Exploring a nanobody interface with 5-carboxymethyl-2-hydroxymuconate isomerase

The starting design is a nanobody modelled against a largely helical face of 5-carboxymethyl-2-hydroxymuconate isomerase. All structures and binding effects here are computed, not measured. Numbering runs sequentially along each chain, without an antibody scheme.

Target: MPHLSLEYSANLRGKVDFTELCLKLRDAVLGTGLFEIGAIRVRAFEASAWAVADALPENGFVDMSFRIGKGRSQEEKKRAGEAIFSTATNAMSRLLETQNFALSLEIREIESTLSWKKNAMHDRLRKQ

Starting nanobody: EVQLVESGGGLVQAGGSLRLSCVASGITIKDDVLAWYRQPPGNERDWVATIAPVFIFYADSVKGRFTVSRDNAKNTLYLQMNSLEPEDTATYYCWDFTNYIWGQGTLVTVSS

Structure prediction before any mutation:
Amino acid sequence: MPHLSLEYSANLRGKVDFTELCLKLRDAVLGTGLFEIGAIRVRAFEASAWAVADALPENGFVDMSFRIGKGRSQEEKKRAGEAIFSTATNAMSRLLETQNFALSLEIREIESTLSWKKNAMHDRLRKQ
Amino acid sequence: EVQLVESGGGLVQAGGSLRLSCVASGITIKDDVLAWYRQPPGNERDWVATIAPVFIFYADSVKGRFTVSRDNAKNTLYLQMNSLEPEDTATYYCWDFTNYIWGQGTLVTVSS
């Protein structure tokens, strides 16, 4: 960890470049100063079926879940949330100007004793 | 060729101020996530501050004393360091998270 997952409605295809958004969000998470580069993962999942609010076909969403290990203060977690959310709102500002879009983010903490990792990128990146 | 070049380091007495510059060439930095790091003698690089288009963060040890900024017209990142302490002695590096480029570093020495 940290792992950032985005779920989005399929009607956002062509409206958001999700590959570019994932790269920007990775940079934002790194920019908090809280996380090592080799541990960052950002990914997006497309929902093939959805119902949002009053179920108008034009309604869409991006829901973000950020999983991290325990040990950071509330202020540090708020800094991470602000970096992610402000980056996302800036990248999707045109959607946020419509009446048909919802954006959310929550942070969840994982117990260190319930987390297993092997990550070869750490060795490579620490030698740089 | 993409480069980041730091300048403005030097010797300063405790309580003094310095302004560091980091000039980028070969890229435009206005949309990038940029940071200052520092490496005290014999130690690892520590994060100091980050500036992005929509947020700015500081390490707790420098909050209220250091200010990061950028001038997009000059393609330059700045670090204004006030109320310097001997513990601020380090080589200061700029870093571009978007392009994965370090600068060469500029030495800051704070004497007591």
């Amino acid at each position: 960890m940290p792992h950032l997952s985005l779920e989005y409605s399929a009607n956002l295809r062509g409206k958001v470049d999700f590959t570019e958004l994932c790269l920007k969000l990775r940079d934002a998470v790194l920019g908090t100063g809280l996380f090592e580069i080799g541990a960052i993962r950002v990914r997006a999942f497309e929902a093939s079926a959805w119902a949002v609010a009053d179920a108008l076909p034009e309604n869409g969403f991006v829901d973000m879940s950020f999983r991290i290990g325990k040990g950071r203060s509330q202020e540090e977690k708020k800094r991470a949330g602000e970096a992610i959310f402000s980056t996302a709102t800036n990248a999707m500002s045109r959607l946020l100007e419509t009446q048909n879009f919802a954006l959310s983010l929550e942070i969840r903490e994982i117990e260190s004793t319930l987390s297993w990792k092997k990550n070869a990128m750490h060795d490579r990146l620490r030698k740089q | 060729e993409v480069q980041l070049v730091e300048s403005g380091g030097g010797l300063v007495q405790a309580g003094g101020s310095l302004r560091l510059s980091c000039v980028a060439s070969g890229i435009t930095i206005k949309d990038d996530v940029l940071a200052w790091y520092r490496q005290p003698p014999g130690n690892e690089r520590d994060w100091v501050a980050t500036i992005a288009p929509v947020f700015i963060f500081y390490a707790d040890s420098v909050k209220g004393r250091f200010t990061v900024s950028r001038d997009n017209a000059k393609n330059t990142l700045y670090l204004q360091m006030n109320s310097l302490e001997p513990e601020d002695t380090a080589t200061y590096y700029c870093w571009d998270f978007t392009n994965y480029i370090w600068g060469q570093g500029t030495l800051v020495t704070v004497s007591s």

The nanobody's CDR1 places Val33 against target Asp27. In CDR2, Thr50 hydrogen-bonds to the backbone of target Gly31, while Val54, Phe55 and Phe57 cover a patch including target Ala28, Ala83 and Ser86. CDR3 brings Phe97, Thr98 and Tyr100 to the area around target Arg26 and Asp27. In the framework, Trp47 meets target Thr32, Gly33 and Arg79, and Lys63 lies near that similarly charged arginine.

Each step edits the parent sequence, meaning the best design so far.

Problem: Nanobody Val33 rests against target Asp27. What does one more carbon, through V33I, do?

Solution: The edit is computed to be unfavorable. Isoleucine also reaches target Ala28, but nanobody Thr98 loses its hydrogen bond to Asp27. The added bulk may disturb the fit nearby.

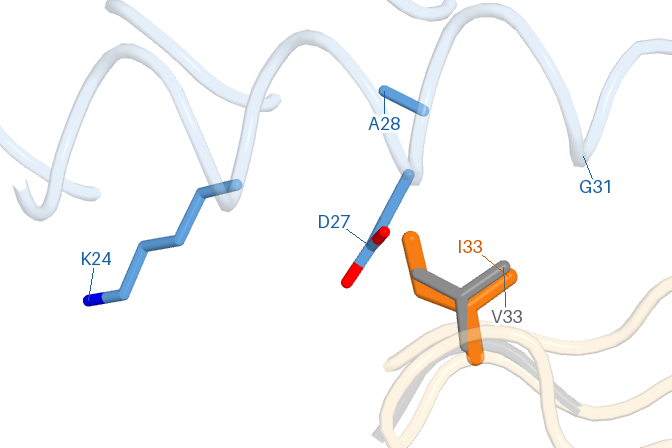
V33I beside target Asp27 and Ala28, with the old side chain gray, the new one orange and target residues blue. Each close-up shows one of several predicted models, with close polar atoms joined by dashes; the description keeps to bonds found in a majority of the models.

Problem: In CDR2, Val54 touches target Ser86 and Asn90. How does V54I fare?

Solution: This change is computed to be unfavorable. Isoleucine adds target Thr87 to its neighbors, while nanobody Tyr100 stops leaning on target Arg26. That distant loss suggests a small shift in how the nanobody sits.

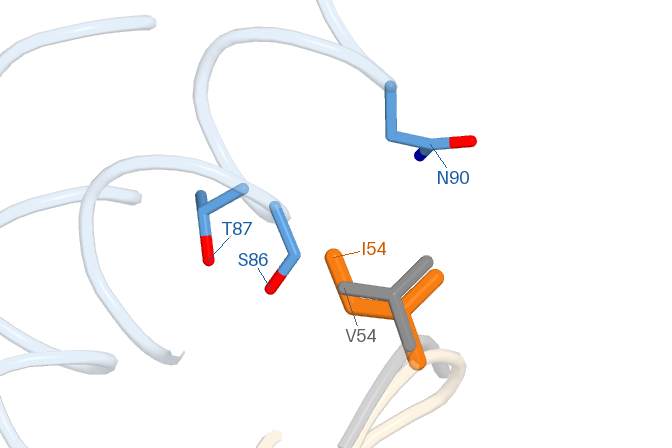
V54I with target Ser86, Thr87 and Asn90.

Problem: Phe97 in CDR3 lies across target Asp27, Leu30 and Gly31. What happens when F97G removes its side chain?

Solution: The result is computed to be strongly favorable and becomes the parent sequence. Glycine only grazes target Arg26, Asp27 and Leu30. Elsewhere, nanobody Phe57 leaves target Thr32, Tyr100 loses its hydrogen bond to Arg26, and Lys63 moves away from the like charge of Arg79. The ring may have been keeping the loop from settling against the helix.

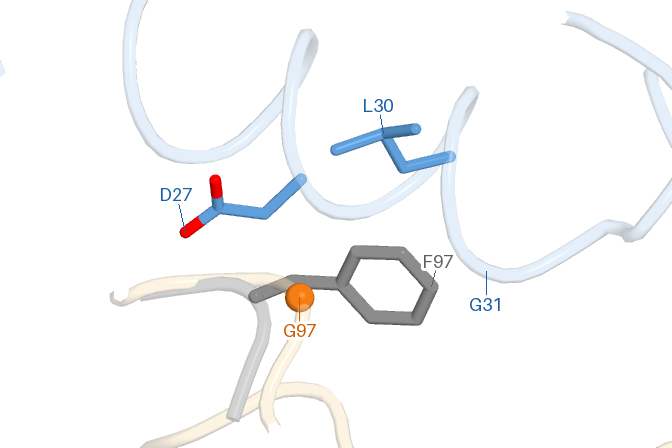
F97G with target Asp27, Leu30 and Gly31.

Problem: Can a polar ring, introduced by V54H, replace valine beside target Ser86 and Asn90?

Solution: The swap is computed to be unfavorable. Histidine hydrogen-bonds to Asn90 but gives up Ser86. A bond that competes with water may not repay the loss of valine's compact fit.

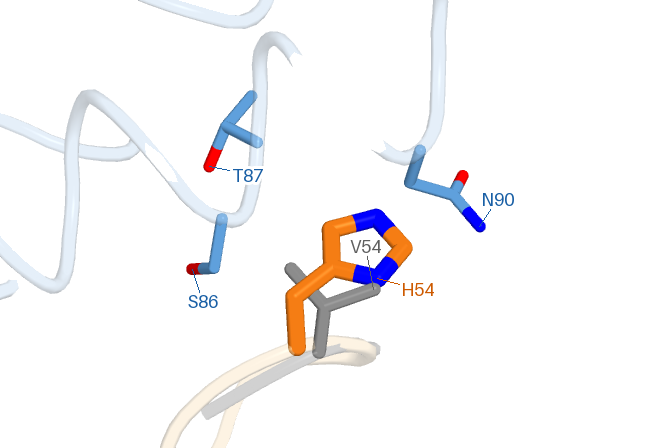
V54H with target Ser86, Thr87 and Asn90.

Problem: Nanobody Thr98 now touches and hydrogen-bonds to target Asp27, and has a backbone hydrogen bond with Arg26. What does the longer, neutral side chain of T98Q offer?

Solution: It is computed to be strongly unfavorable. Glutamine merely brushes Asp27, and the hydrogen bonds disappear. Its amide is apparently poorly placed to take over from threonine's hydroxyl.

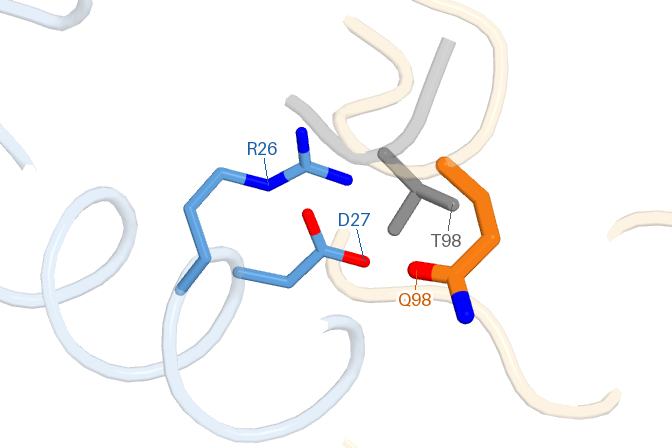
T98Q with target Arg26 and Asp27.

Problem: Nanobody Phe55 sits against target Ala28 and Ala83. Can the branched hydrocarbon of F55I do the same job?

Solution: F55I is computed to be strongly unfavorable, and the complex has no reliable predicted arrangement. The small alanines plausibly form a shallow surface that a flat ring covers better.

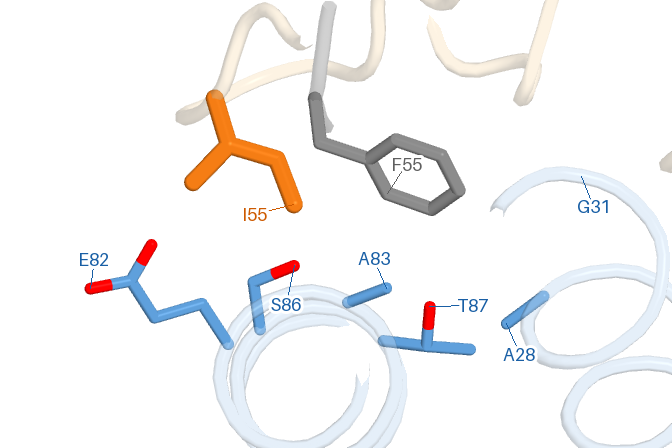
F55I with target Ala28, Ala83 and nearby residues.

Problem: V33H puts a polar ring where nanobody Val33 meets target Asp27. How does the interface respond?

Solution: The effect is computed to be strongly unfavorable. Histidine still touches Asp27, without a hydrogen bond. Nanobody Tyr100 regains its contact and bond with target Arg26, and Lys63 again approaches Arg79. These features recall the starting design, so the larger residue may undo the adjustment that followed F97G.

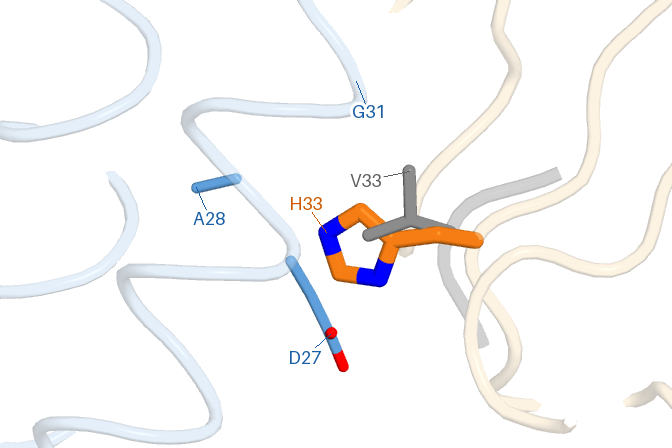
V33H with target Asp27, Ala28 and Gly31.

Problem: What if F55Y keeps the nanobody's ring against target Ala28 and Ala83 and adds a hydroxyl?

Solution: The addition is computed to be unfavorable. Tyrosine touches the same alanines, so the contacts do not explain the difference. One possibility is that the hydroxyl loses water without finding a partner.

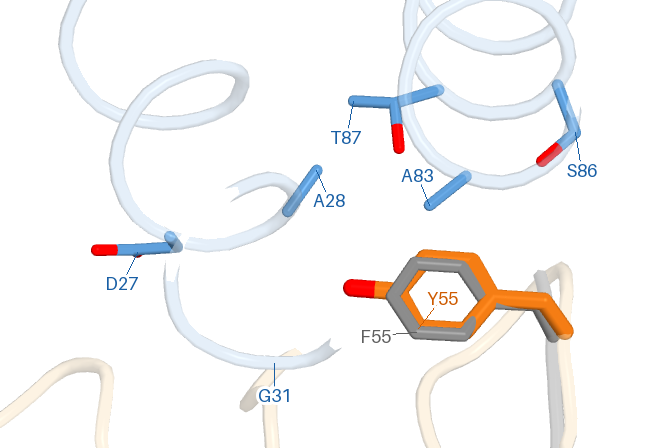
F55Y with target Ala28, Ala83 and their neighbors.

Problem: Nanobody Tyr100 now contacts target Ile37, Leu125 and Gln128. What follows when Y100F removes its hydroxyl?

Solution: Removal is computed to be unfavorable. Phenylalanine retains Ile37 and Gln128 but loses Leu125, suggesting that tyrosine's extra reach is useful.

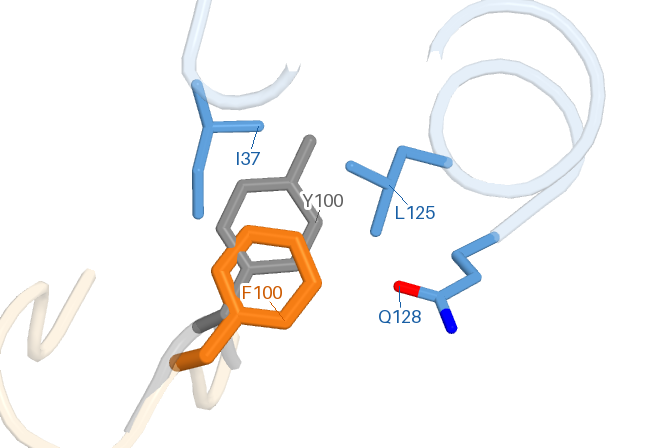
Y100F with target Ile37, Leu125 and Gln128.

Problem: Nanobody Gly97 makes only light contact with target Arg26, Asp27 and Leu30. How does G97Y, a ring able to hydrogen-bond, compare?

Solution: Tyrosine is computed to be strongly unfavorable, although it bonds to the backbone of target Leu30 and lies against Leu30 and Gly31. As with the original phenylalanine, bulk here probably costs more than its contacts return.

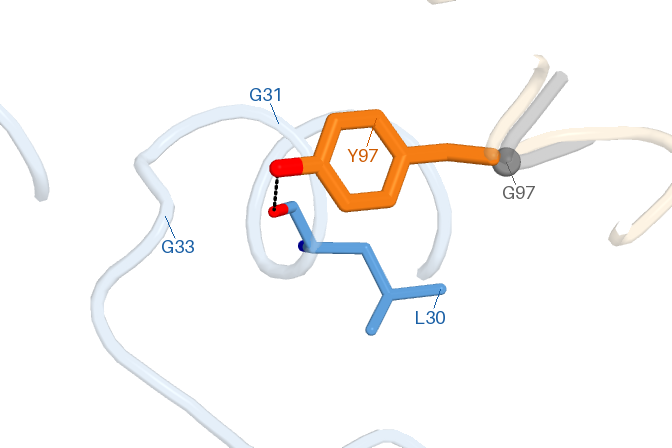
G97Y with target Leu30, Gly31 and Gly33.

Problem: T98R replaces the nanobody threonine that bonds to target Arg26 and Asp27 with a long, positive side chain. What is the effect?

Solution: This edit is computed to be favorable, and it joins F97G in the parent sequence. Arginine forms salt bridges with target Glu20 and Asp27, lies along Leu23 and Asp27, and keeps the backbone bond with Arg26. Pairing with the acids likely outweighs repulsion from the nearby positive charge of Arg26.

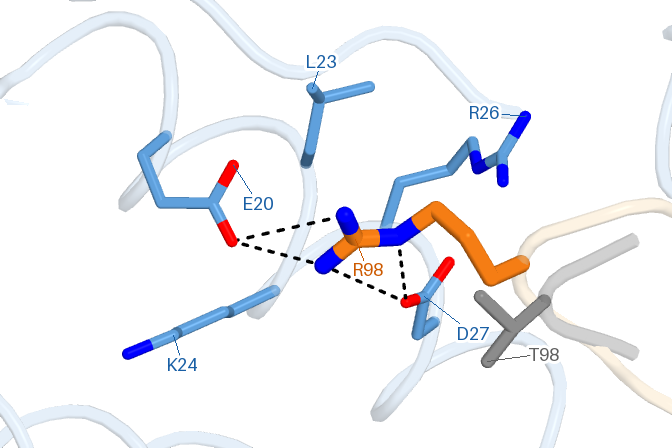
T98R with target Glu20, Leu23, Arg26 and Asp27.

Problem: Nanobody Arg98 spans target Glu20 and Asp27. Is R98K, which keeps the charge, equivalent?

Solution: Lysine is computed to be unfavorable. It just skims target Arg26 and Asp27, with no salt bridges. Arginine's length and broad guanidinium group seem to matter as well as its charge.

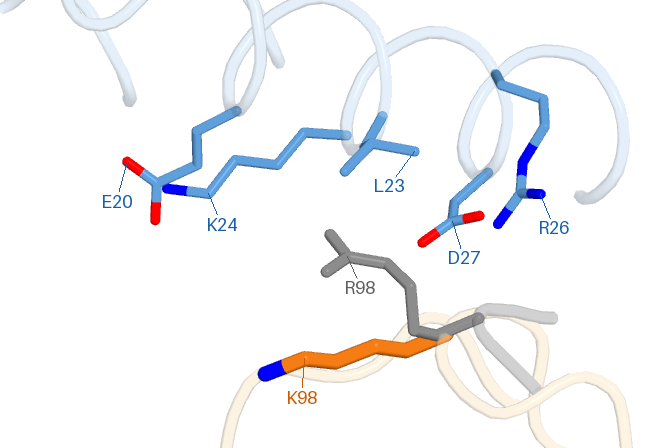
R98K with target Glu20, Arg26 and Asp27.

Problem: Nanobody Gly97 now has a backbone hydrogen bond with target Arg26. What does G97R bring to this spot?

Solution: The outcome is computed to be strongly unfavorable, with no dependable placement of the nanobody. Crowding is a likely cause, consistent with the aromatic residues here, and repulsion from Arg26 could add to it.

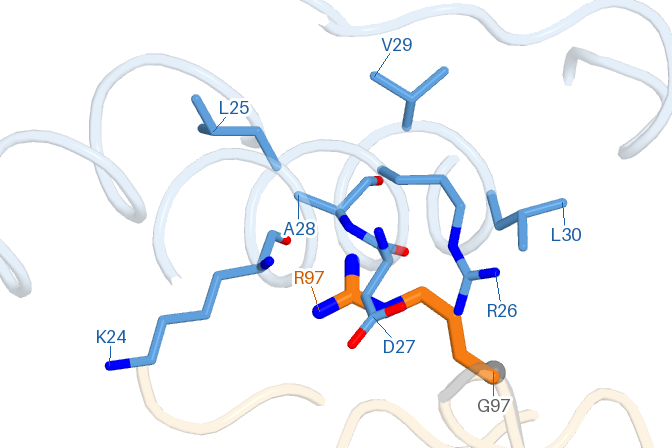
G97R laid onto the parent's pose, with target Arg26, Asp27 and Leu30.

Problem: Nanobody Val54 still touches target Ser86 and Asn90. How does V54I behave now that CDR3 has changed?

Solution: Once again it is computed to be unfavorable. Isoleucine reaches target Thr87 as before, but nothing is lost elsewhere this time. The contacts leave the penalty unexplained, and the earlier Tyr100 shift cannot be the whole story.

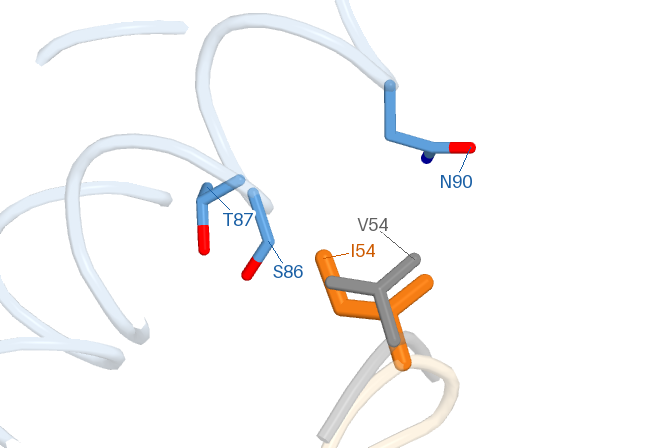
V54I in the current parent, with target Ser86, Thr87 and Asn90.

Problem: V33L moves the branch point outward from that of nanobody Val33, next to target Asp27. How does this shape fit?

Solution: Leucine is computed to be strongly unfavorable. It gains target Gly31, but nanobody Arg98 loses its backbone bond with Arg26 and its close packing against Asp27. Enlarging position 33 again appears to unsettle CDR3.

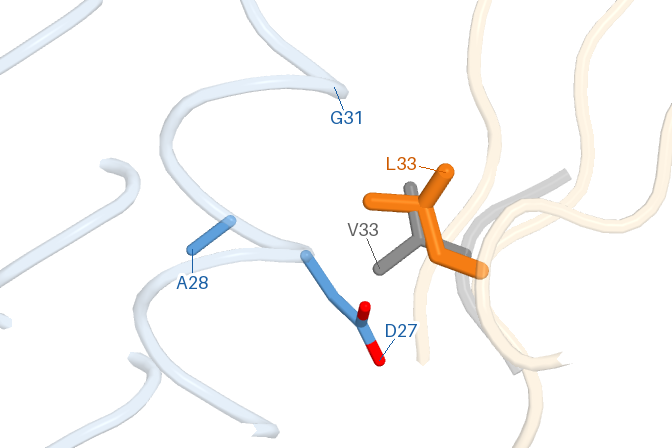
V33L with target Asp27, Ala28 and Gly31.

Problem: Can the flexible chain of F55M stand in for the nanobody's ring at target Ala28 and Ala83?

Solution: The replacement is computed to be strongly unfavorable. Methionine holds Ala83 but loses Ala28. Hydrophobicity alone seems insufficient without the ring's breadth.

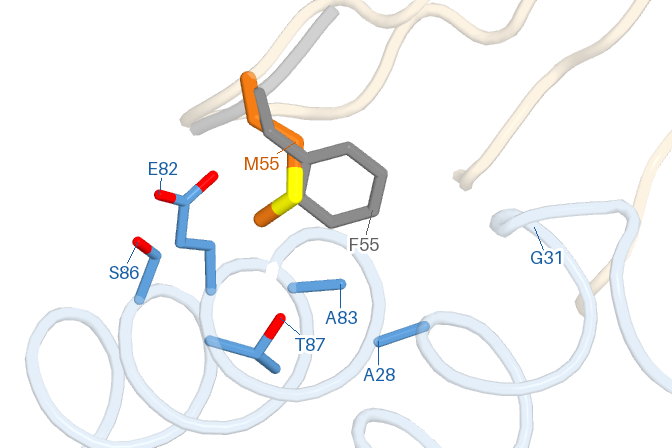
F55M with target Ala28, Ala83 and surrounding residues.

Problem: R98Y exchanges the nanobody arginine that pairs with target Glu20 and Asp27 for a neutral aromatic. Where does that leave the design?

Solution: The exchange is computed to be strongly unfavorable. Tyrosine makes only glancing contact with target Glu20, Arg26 and Asp27, and nanobody Gly97 loses its backbone bond with Arg26. Without the salt bridges, the loop is probably less well anchored.

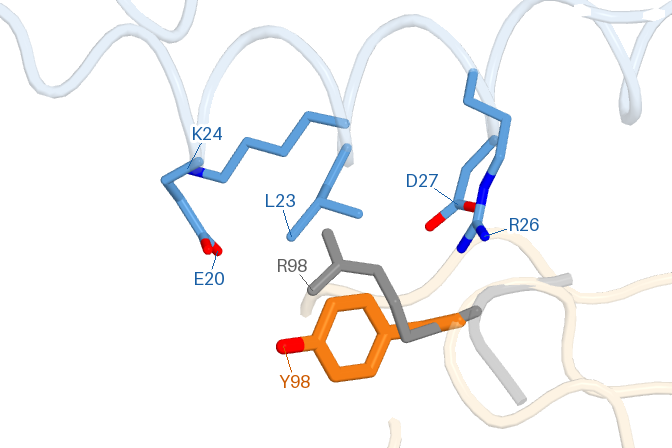
R98Y with target Glu20, Arg26 and Asp27.

The best design overall carries F97G/T98R. Its interface is confidently modelled, and it is computed to be much more favorable than the start.

Final nanobody: EVQLVESGGGLVQAGGSLRLSCVASGITIKDDVLAWYRQPPGNERDWVATIAPVFIFYADSVKGRFTVSRDNAKNTLYLQMNSLEPEDTATYYCWDGRNYIWGQGTLVTVSS

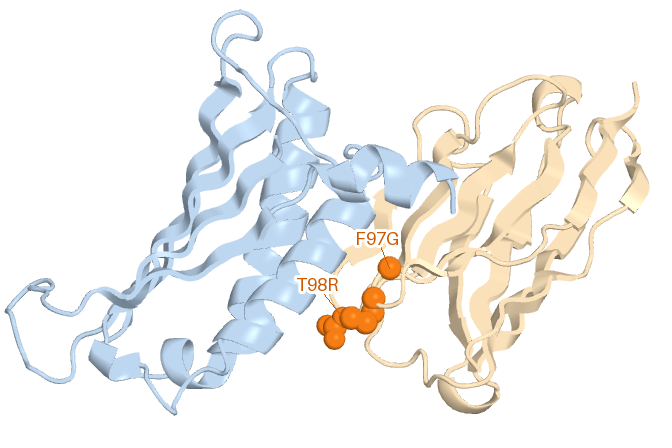
The final complex, with the target pale blue, the nanobody pale orange and side chains differing from the start as orange spheres.

Against this target, the predictions favor a CDR3 with glycine at position 97, where the backbone can bond to target Arg26, and arginine at 98 to bridge target Glu20 and Asp27. They also favor compact valines at 33 and 54, phenylalanine at 55 across target Ala28 and Ala83, and tyrosine at 100 beside target Ile37. Nanobody Trp47, Thr50, Phe57 and Trp95 complete the modelled interface, though their individual contributions are untested.

The predictions disfavor bulky side chains at 97, larger residues at 33 or 54, and glutamine, lysine or tyrosine at 98. Losing the ring at 55 is especially costly, and adding a hydroxyl there or removing the one at 100 also carries a computed penalty. On this surface, an extra contact often appears to be worth less than leaving neighboring residues room to fit.